The starting design was a 66-residue minibinder that laid two helices against a largely helical face of ribonuclease H from Pseudomonadota. Nothing described here was measured; every structure and outcome is a computed prediction.

Target sequence: MTDVYTDGACAGNPGPGGWGVLIEGESPRRLSGGERATTNNRMELQAAIEALAAFRPGTKVTIHTDSQYVRNGVTSWVHGWKKNGWRTAAKKPVKNQDLWQALDALATERAVTWKWVKGHAGHPGNEEADRLAREGMAPFA

Starting design: RFLSRADLLRAARKEAEAFMQRYNRSQSRPRHVSGGGSRATARNNERLFEIFLLIALRRLRRRARQ

Structure prediction before any mutation:
């Protein structure tokens, strides 16, 4: 069981953004990246995607996030979206469908436990993921 | 060792193709999904491939810098 902390950051909507991932363990791994024109919700999704992609299929992973958006999707919305072809009630593609589909596909291949943390509440792992997200954003800001 | 842009793309494509093979295998139980589903399915698979290609490229570029 590996604990992973993820976070996204964005200086606008849209605007420059970054994502950060801390993979804890004996040799902690730190991943980060950024994008010139994105949103906070997209960076939160991207962080989770990159975190899962770092593990082989079948791996047990615990993902810590302070994103209510990610939490609501993985615990609820995605179940309905998979059944209805990724459409809103208005029959339009769901917002951020591309990243949601990628996240769901990766999560389905793995044994993922999601843990919600309260943002900026002093959790060291969450603070490091936030720092990594801002680090990833800097070249695009 | 420094990889060329073409070598990075080739490696990333290989990873994305492997993912799509696993993904398509997991979806291999069609239950009376008809022709309309085939066009939508093809577009959806192309989109997933593109996303995973980009994820793989980022990962491989990051490793090449280390």
């Amino acid at each position: 069981m590996t604990d992973v902390y993820t976070d996204g950051a964005c200086a606008g909507n849209p605007g420059p953004g970054g994502w950060g991932v801390l993979i804890e363990g004996e040799s902690p791994r730190r991943l980060s990246g950024g994008e010139r024109a994105t949103t906070n919700n997209r960076m939160e999704l991207q962080a989770a995607i990159e975190a899962l992609a770092a593990f082989r299929p079948g791996t047990k992973v615990t993902i810590h996030t302070d994103s209510q958006y990610v939490r609501n999707g993985v615990t609820s919305w995605v179940h309905g979206w998979k059944k209805n072809g990724w459409r809103t009630a208005a029959k339009k593609p769901v917002k951020n469908q591309d990243l949601w589909q990628a996240l769901d596909a990766l999560a389905t291949e793995r044994a993922v436990t999601w843990k919600w943390v309260k943002g900026h509440a002093g959790h060291p792992g969450n603070e490091e993921a936030d720092r990594l997200a801002r680090e990833g954003m800097a070249p695009f800001a | 060792r420094f990889l060329s842009r073409a070598d990075l793309l080739r490696a990333a494509r290989k990873e994305a193709e492997a993912f799509m093979q696993r993904y398509n295998r997991s979806q291999s139980r069609p239950r009376h999904v008809s022709g309309g589903g085939s066009r939508a399915t093809a577009r959806n698979n192309e989109r997933l491939f593109e996303i995973f290609l980009l994820i793989a490229l980022r990962r491989l570029r990051r490793r090449a810098r280390q």

On the binder's first helix, Phe19 and Tyr23 covered target Ala105, Phe19 also reached Leu106, and Arg22 formed a salt bridge with Glu109. On its second helix, Arg47, Leu48, Ile51 and Phe52 lay along target Asp98, Gln101, Ala102 and Leu106. Farther along, binder Ile55, Arg58 and Arg62 met target Ile49, Glu50 and Leu31, respectively.

## Design 1: R22S, Y23R

The R22S and Y23R mutations sharply reduced predicted affinity. Serine removed the charge that paired with target Glu109, while arginine put a charge where tyrosine had covered target Ala105. The binder could no longer be placed reliably, and either mutation may have been responsible.

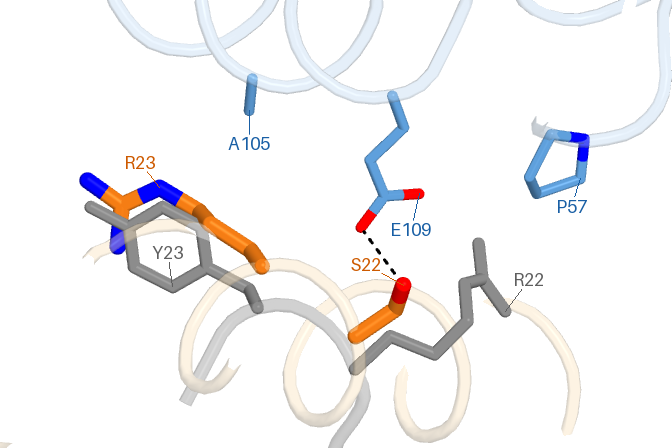
Y23R and R22S, with old side chains in gray, new ones in orange, and target Pro57, Ala105 and Glu109 in blue. These views use one predicted model apiece and draw its polar contacts as dashes; the discussion ignores those that don't recur across predictions.

## Design 2: F19P, I55V, R58Y

Judged against the running best, still the starting design, F19P, I55V and R58Y conferred much poorer predicted binding, with no dependable pose. Proline may have disrupted the first helix, valine offered less to target Ile49, and tyrosine could not form a salt bridge with target Glu50.

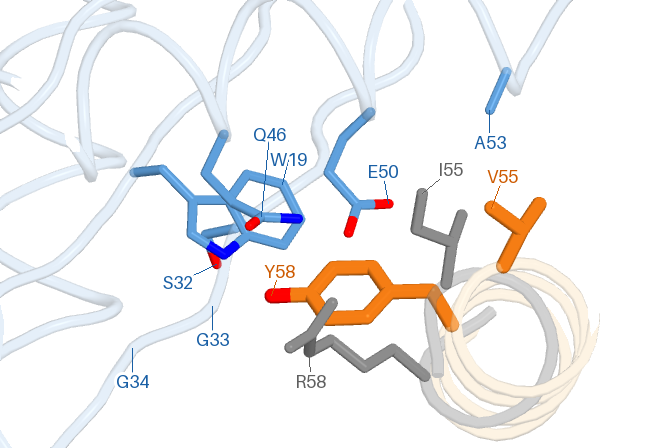
R58Y and I55V, laid onto the earlier pose, with target Trp19, Ser32, Gly33, Gly34, Gln46, Glu50 and Ala53.

## Design 3: L48E

The effect of L48E on modelled binding was severely detrimental. Leucine had rested against target Gln101 and Ala102, and no convincing complex emerged with glutamate. A carboxylate was probably costly to bury here, especially near the target's acidic Asp98.

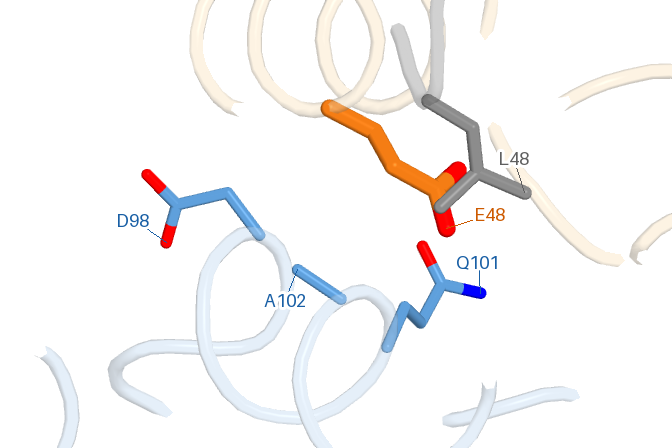
L48E with target Asp98, Gln101 and Ala102.

## Design 4: S26R, L48V

In a word, the prediction for S26R with L48V was better. Binder Ser26 had made no stable contact, whereas the longer arginine formed a salt bridge with target Glu109. Valine only grazed target Asp98 and Gln101. The added charge pair seemed the likelier cause, though neither mutation was tested alone. Both were carried forward.

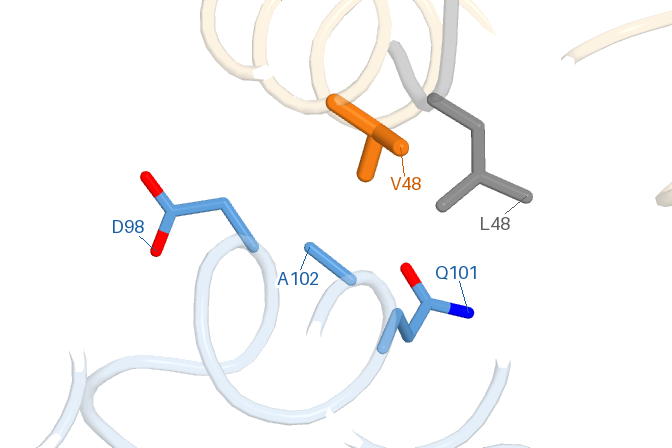
L48V with target Asp98, Gln101 and Ala102.

## Design 5: Y23M

Introduced into this binder, Y23M was an improvement for predicted binding and was kept. Methionine gave up tyrosine's hydrogen bond to target Gln101 but still covered Ala105, and binder Ile55 gained contact with target Glu50. A flexible, nonpolar side chain may have fitted over the small alanine better than a rigid ring.

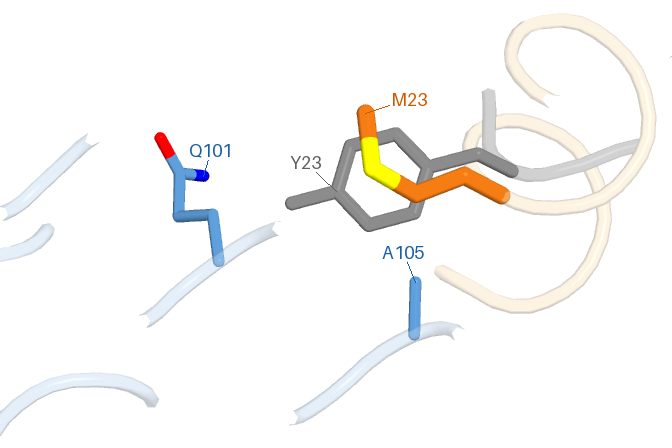
Y23M with target Gln101 and Ala105.

## Design 6: R47K

The R47K mutation was neutral with respect to predicted affinity and was not kept. Both side chains lay against target Asp98, suggesting that either long, positive residue suited this acidic spot.

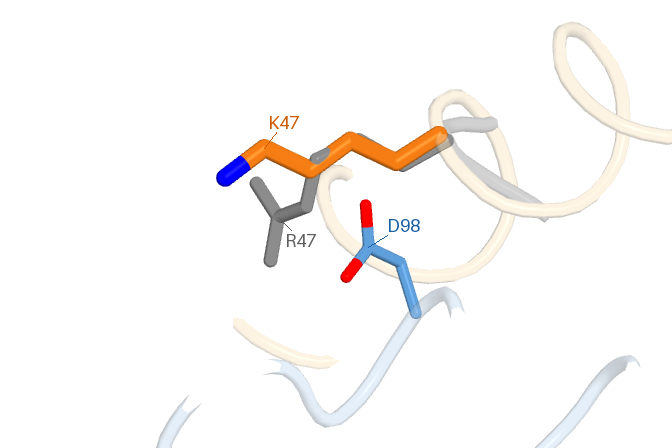
R47K with target Asp98.

## Design 7: F19L

Judged against the running best, F19L conferred improved binding in the model and was adopted. Leucine preserved the contact with target Leu106. Binder Ile55 and Arg58 gained packing against target Ile49 and Glu50, respectively, while binder Phe52 left Leu106. The smaller side chain perhaps let the helices settle differently.

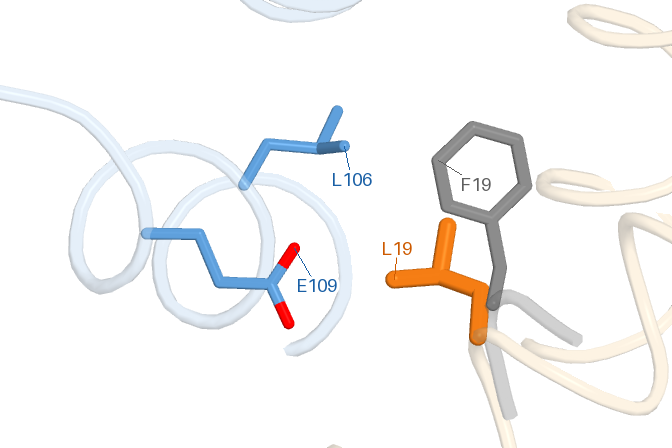
F19L with target Leu106 and Glu109.

## Design 8: G35P, F49L, A64N

The effect of G35P, F49L and A64N on computed binding was neutral, so the running best stood. Neither the loop position nor the two second-helix positions engaged the target consistently, before or after.

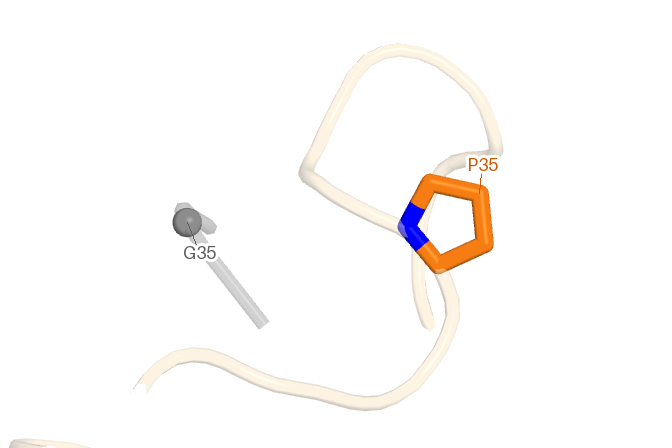
G35P, with the old binder laid onto the new pose and no target residue near enough to draw.

## Design 9: R26H, V48K, I55H

Summed up briefly, R26H, V48K and I55H were predicted to be far worse, leaving the binder's placement uncertain. Mostly uncharged, His26 was probably a poor substitute for arginine opposite target Glu109. Binder Lys48 and His55 also brought polar groups where nonpolar ones had met target Asp98, Ile49 and Ala53.

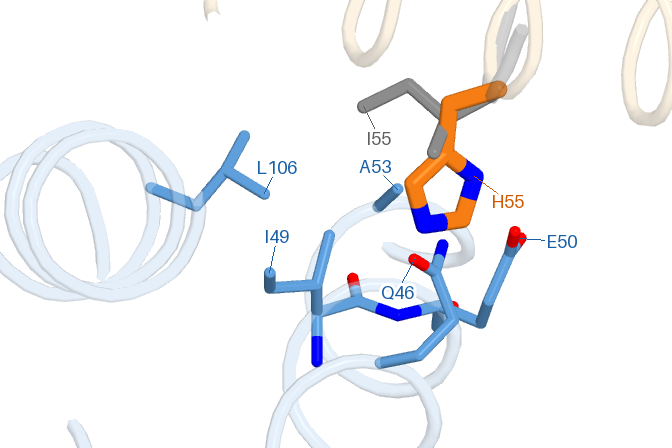
I55H, laid onto the earlier pose, with target Gln46, Ile49, Glu50, Ala53 and Leu106.

## Design 10: L9E, G35P, I55A

Introduced together, L9E, G35P and I55A improved predicted binding, and all entered the running best. Binder positions 9 and 35 had no lasting target contact. Ile55 had pressed against target Ile49 and Ala53, whereas alanine merely brushed Glu50 and Ala53. Meanwhile, binder Ile51 reached target Ile49, and binder Phe52 gained Ala105 and Leu106. Less bulk at 55 may have let these neighbors pack closer, although I55A was never isolated.

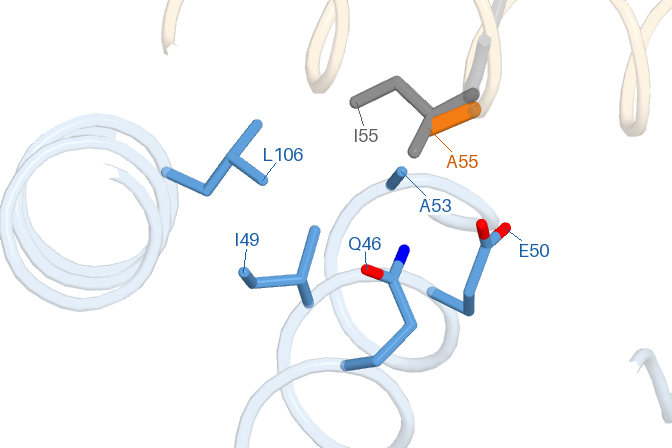
I55A with target Gln46, Ile49, Glu50, Ala53 and Leu106.

## Design 11: F52I, A55Q, R62G

The F52I, A55Q and R62G mutations greatly reduced expected affinity. Binder Phe52 had spanned target Ala102, Ala105 and Leu106, but isoleucine scarcely reached Ala102, and glycine abandoned target Leu31. Glutamine packed against target Ile49 and Ala53 and hydrogen-bonded to Glu50, while binder Ile51 lost Ile49 amid other shifts. The new contacts apparently could not repay the lost packing.

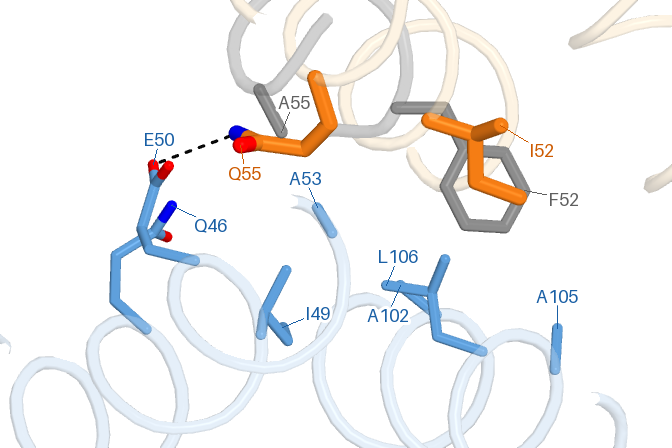
A55Q and F52I with target Gln46, Ile49, Glu50, Ala53, Ala102, Ala105 and Leu106.

## Design 12: R47K, R59F

Against the running best, R47K and R59F conferred diminished predicted binding. Lysine still met target Asp98. Phenylalanine kept the contact with target Ala54 but lost arginine's hydrogen bond to the Ala53 backbone, and binder Phe52 slipped off target Leu106. Since R47K alone had earlier been neutral, R59F was the likelier cause.

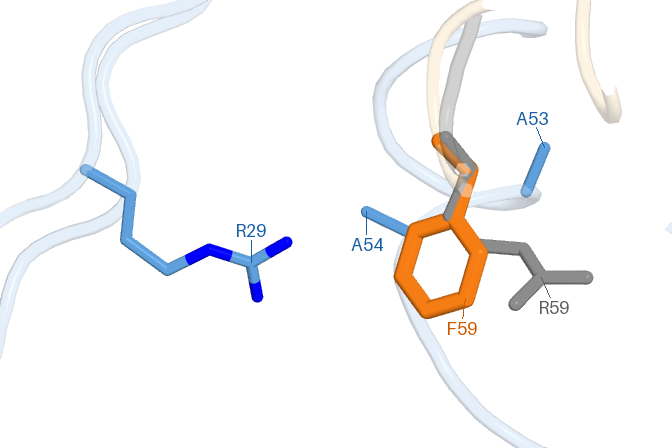
R59F with target Arg29, Ala53 and Ala54.

## Design 13: Q27H, N44H, A55S

The effect of Q27H, N44H and A55S on modelled binding was strongly detrimental. Binder Asn44 had hydrogen-bonded to target Gln101 and the Asp98 backbone; histidine retained only the packing against Gln97. Binder His27 reached target Lys82 and Ser55 hydrogen-bonded to target Glu50, but binder Phe52 and Arg59 lost target Ala105 and Ala54, respectively. Losing asparagine's bonds plausibly contributed, as might polarity at 55.

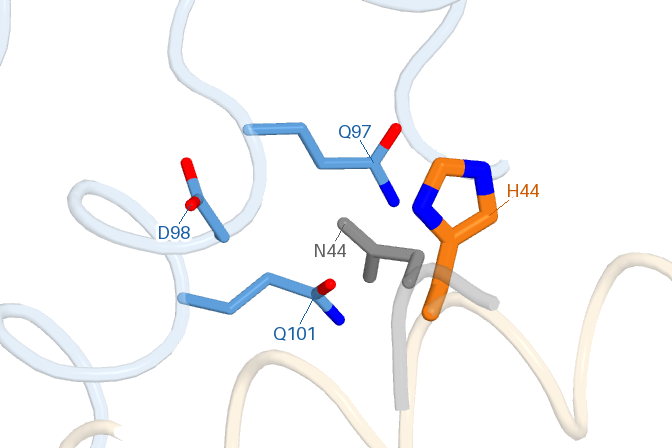
N44H with target Gln97, Asp98 and Gln101.

## Design 14: R5Q, F49L

In a word, R5Q with F49L was predicted to be neutral, and neither was kept. Neither position held on to the target. Binder Phe52 lost target Leu106, suggesting that this one contact was dispensable.

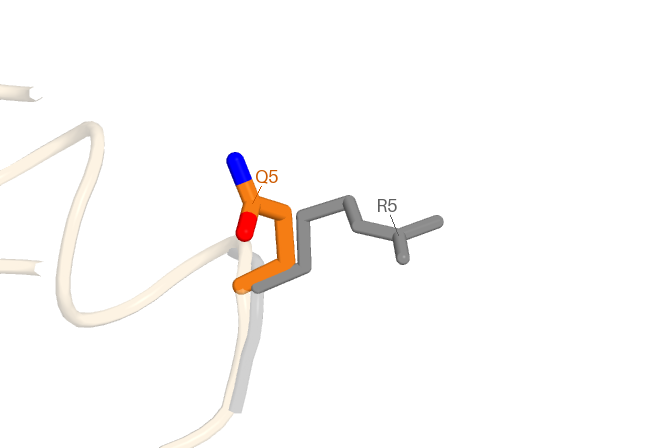
R5Q, with no target residue near enough to draw.

## Design 15: E46R

Introduced into this binder, E46R was a neutral change for predicted binding and was set aside. Neither side chain had a regular partner on the target, which probably explained why reversing the charge mattered little.

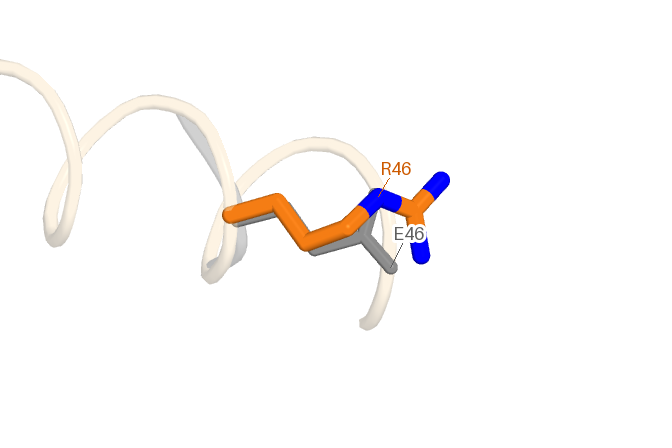
E46R, with no target residue close enough to show.

## Design 16: R10A, A64N

The R10A and A64N mutations left computed affinity about the same and were not retained. Both positions lacked persistent target contacts before and after.

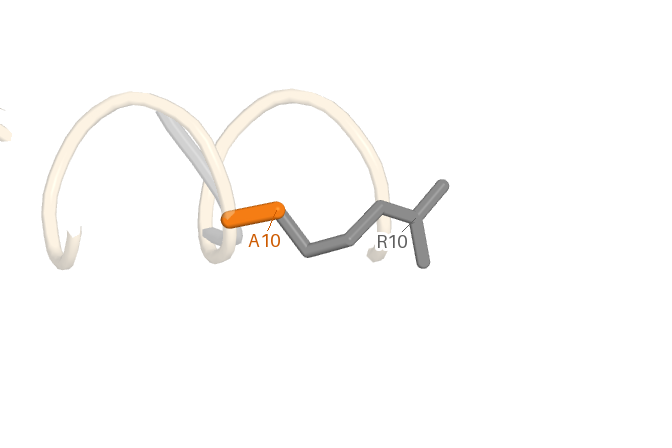
R10A, with no target residue within drawing range.

## Design 17: R22I, R26K, Q27E

Judged against the running best, R22I, R26K and Q27E conferred weaker predicted binding. Both salt bridges to target Glu109 disappeared, as did binder Arg26's hydrogen bond to the target Ala105 backbone and Met23's packing on that residue. Isoleucine still touched Glu109, and lysine kept only target Thr108. Binder Glu27 hydrogen-bonded to target Trp86 but sat near the like-charged Asp104. Lost attraction and added repulsion could both have contributed.

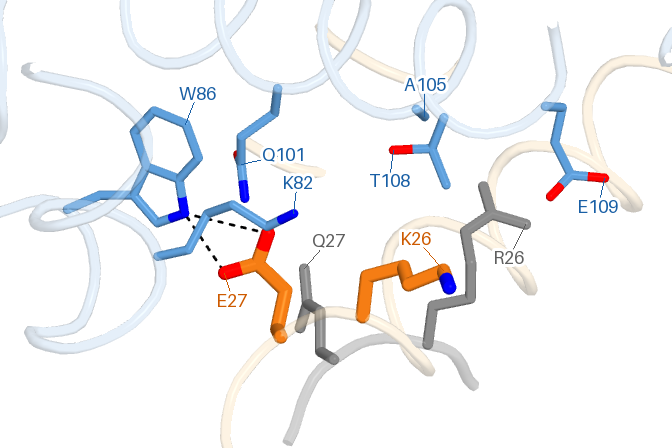
R26K and Q27E with target Lys82, Trp86, Gln101, Ala105, Thr108 and Glu109.

## Design 18: R59M

The effect of R59M on predicted binding was highly detrimental, and no trustworthy pose remained. Arginine had lain against target Ala54 and donated a hydrogen bond to the Ala53 backbone. Neither methionine nor the earlier phenylalanine could supply that bond, suggesting that it mattered. The contacts did not explain why methionine fared worse.

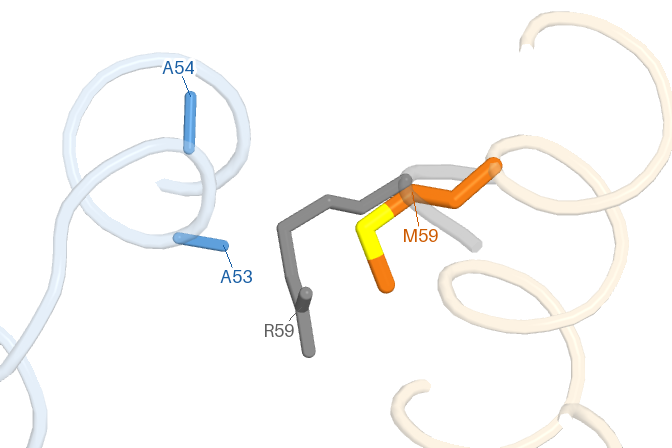
R59M, laid onto the earlier pose, with target Ala53 and Ala54.

## The resulting binder

Design 10 was the overall best, with far better predicted binding than the start. It carried L9E, F19L, Y23M, S26R, G35P, L48V and I55A.

Final sequence: RFLSRADLERAARKEAEALMQRMNRRQSRPRHVSPGGSRATARNNERVFEIFLLAALRRLRRRARQ

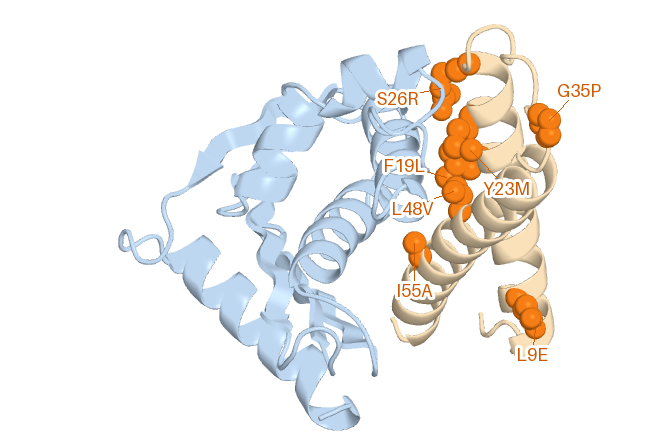
The final complex, with the target in pale blue, the binder in pale orange and side chains differing from the start as orange spheres.

The predictions favored a nonpolar center on the binder: Leu19, Met23, Val48, Ile51 and Phe52 over target Ile49, Ala102, Ala105 and Leu106. Aliphatic side chains beat the original rings at 19 and 23, while a ring at 52 and a small alanine at 55 had support only from combined mutations. Around that center, they favored binder Arg22 and Arg26 facing target Glu109, Asn44 bonding to target Asp98 and Gln101, and Arg59 reaching the target Ala53 backbone. Binder Arg58 and Arg62 remained against target Glu50 and Leu31, and position 47 accepted arginine or lysine.

The clearest things to avoid were glutamate at binder position 48 and a nonpolar side chain at 59. Less certainly, the predictions also disfavored proline at 19, lysine at 48, polar residues at 55, and replacing Asn44 or the arginines that paired with target Glu109.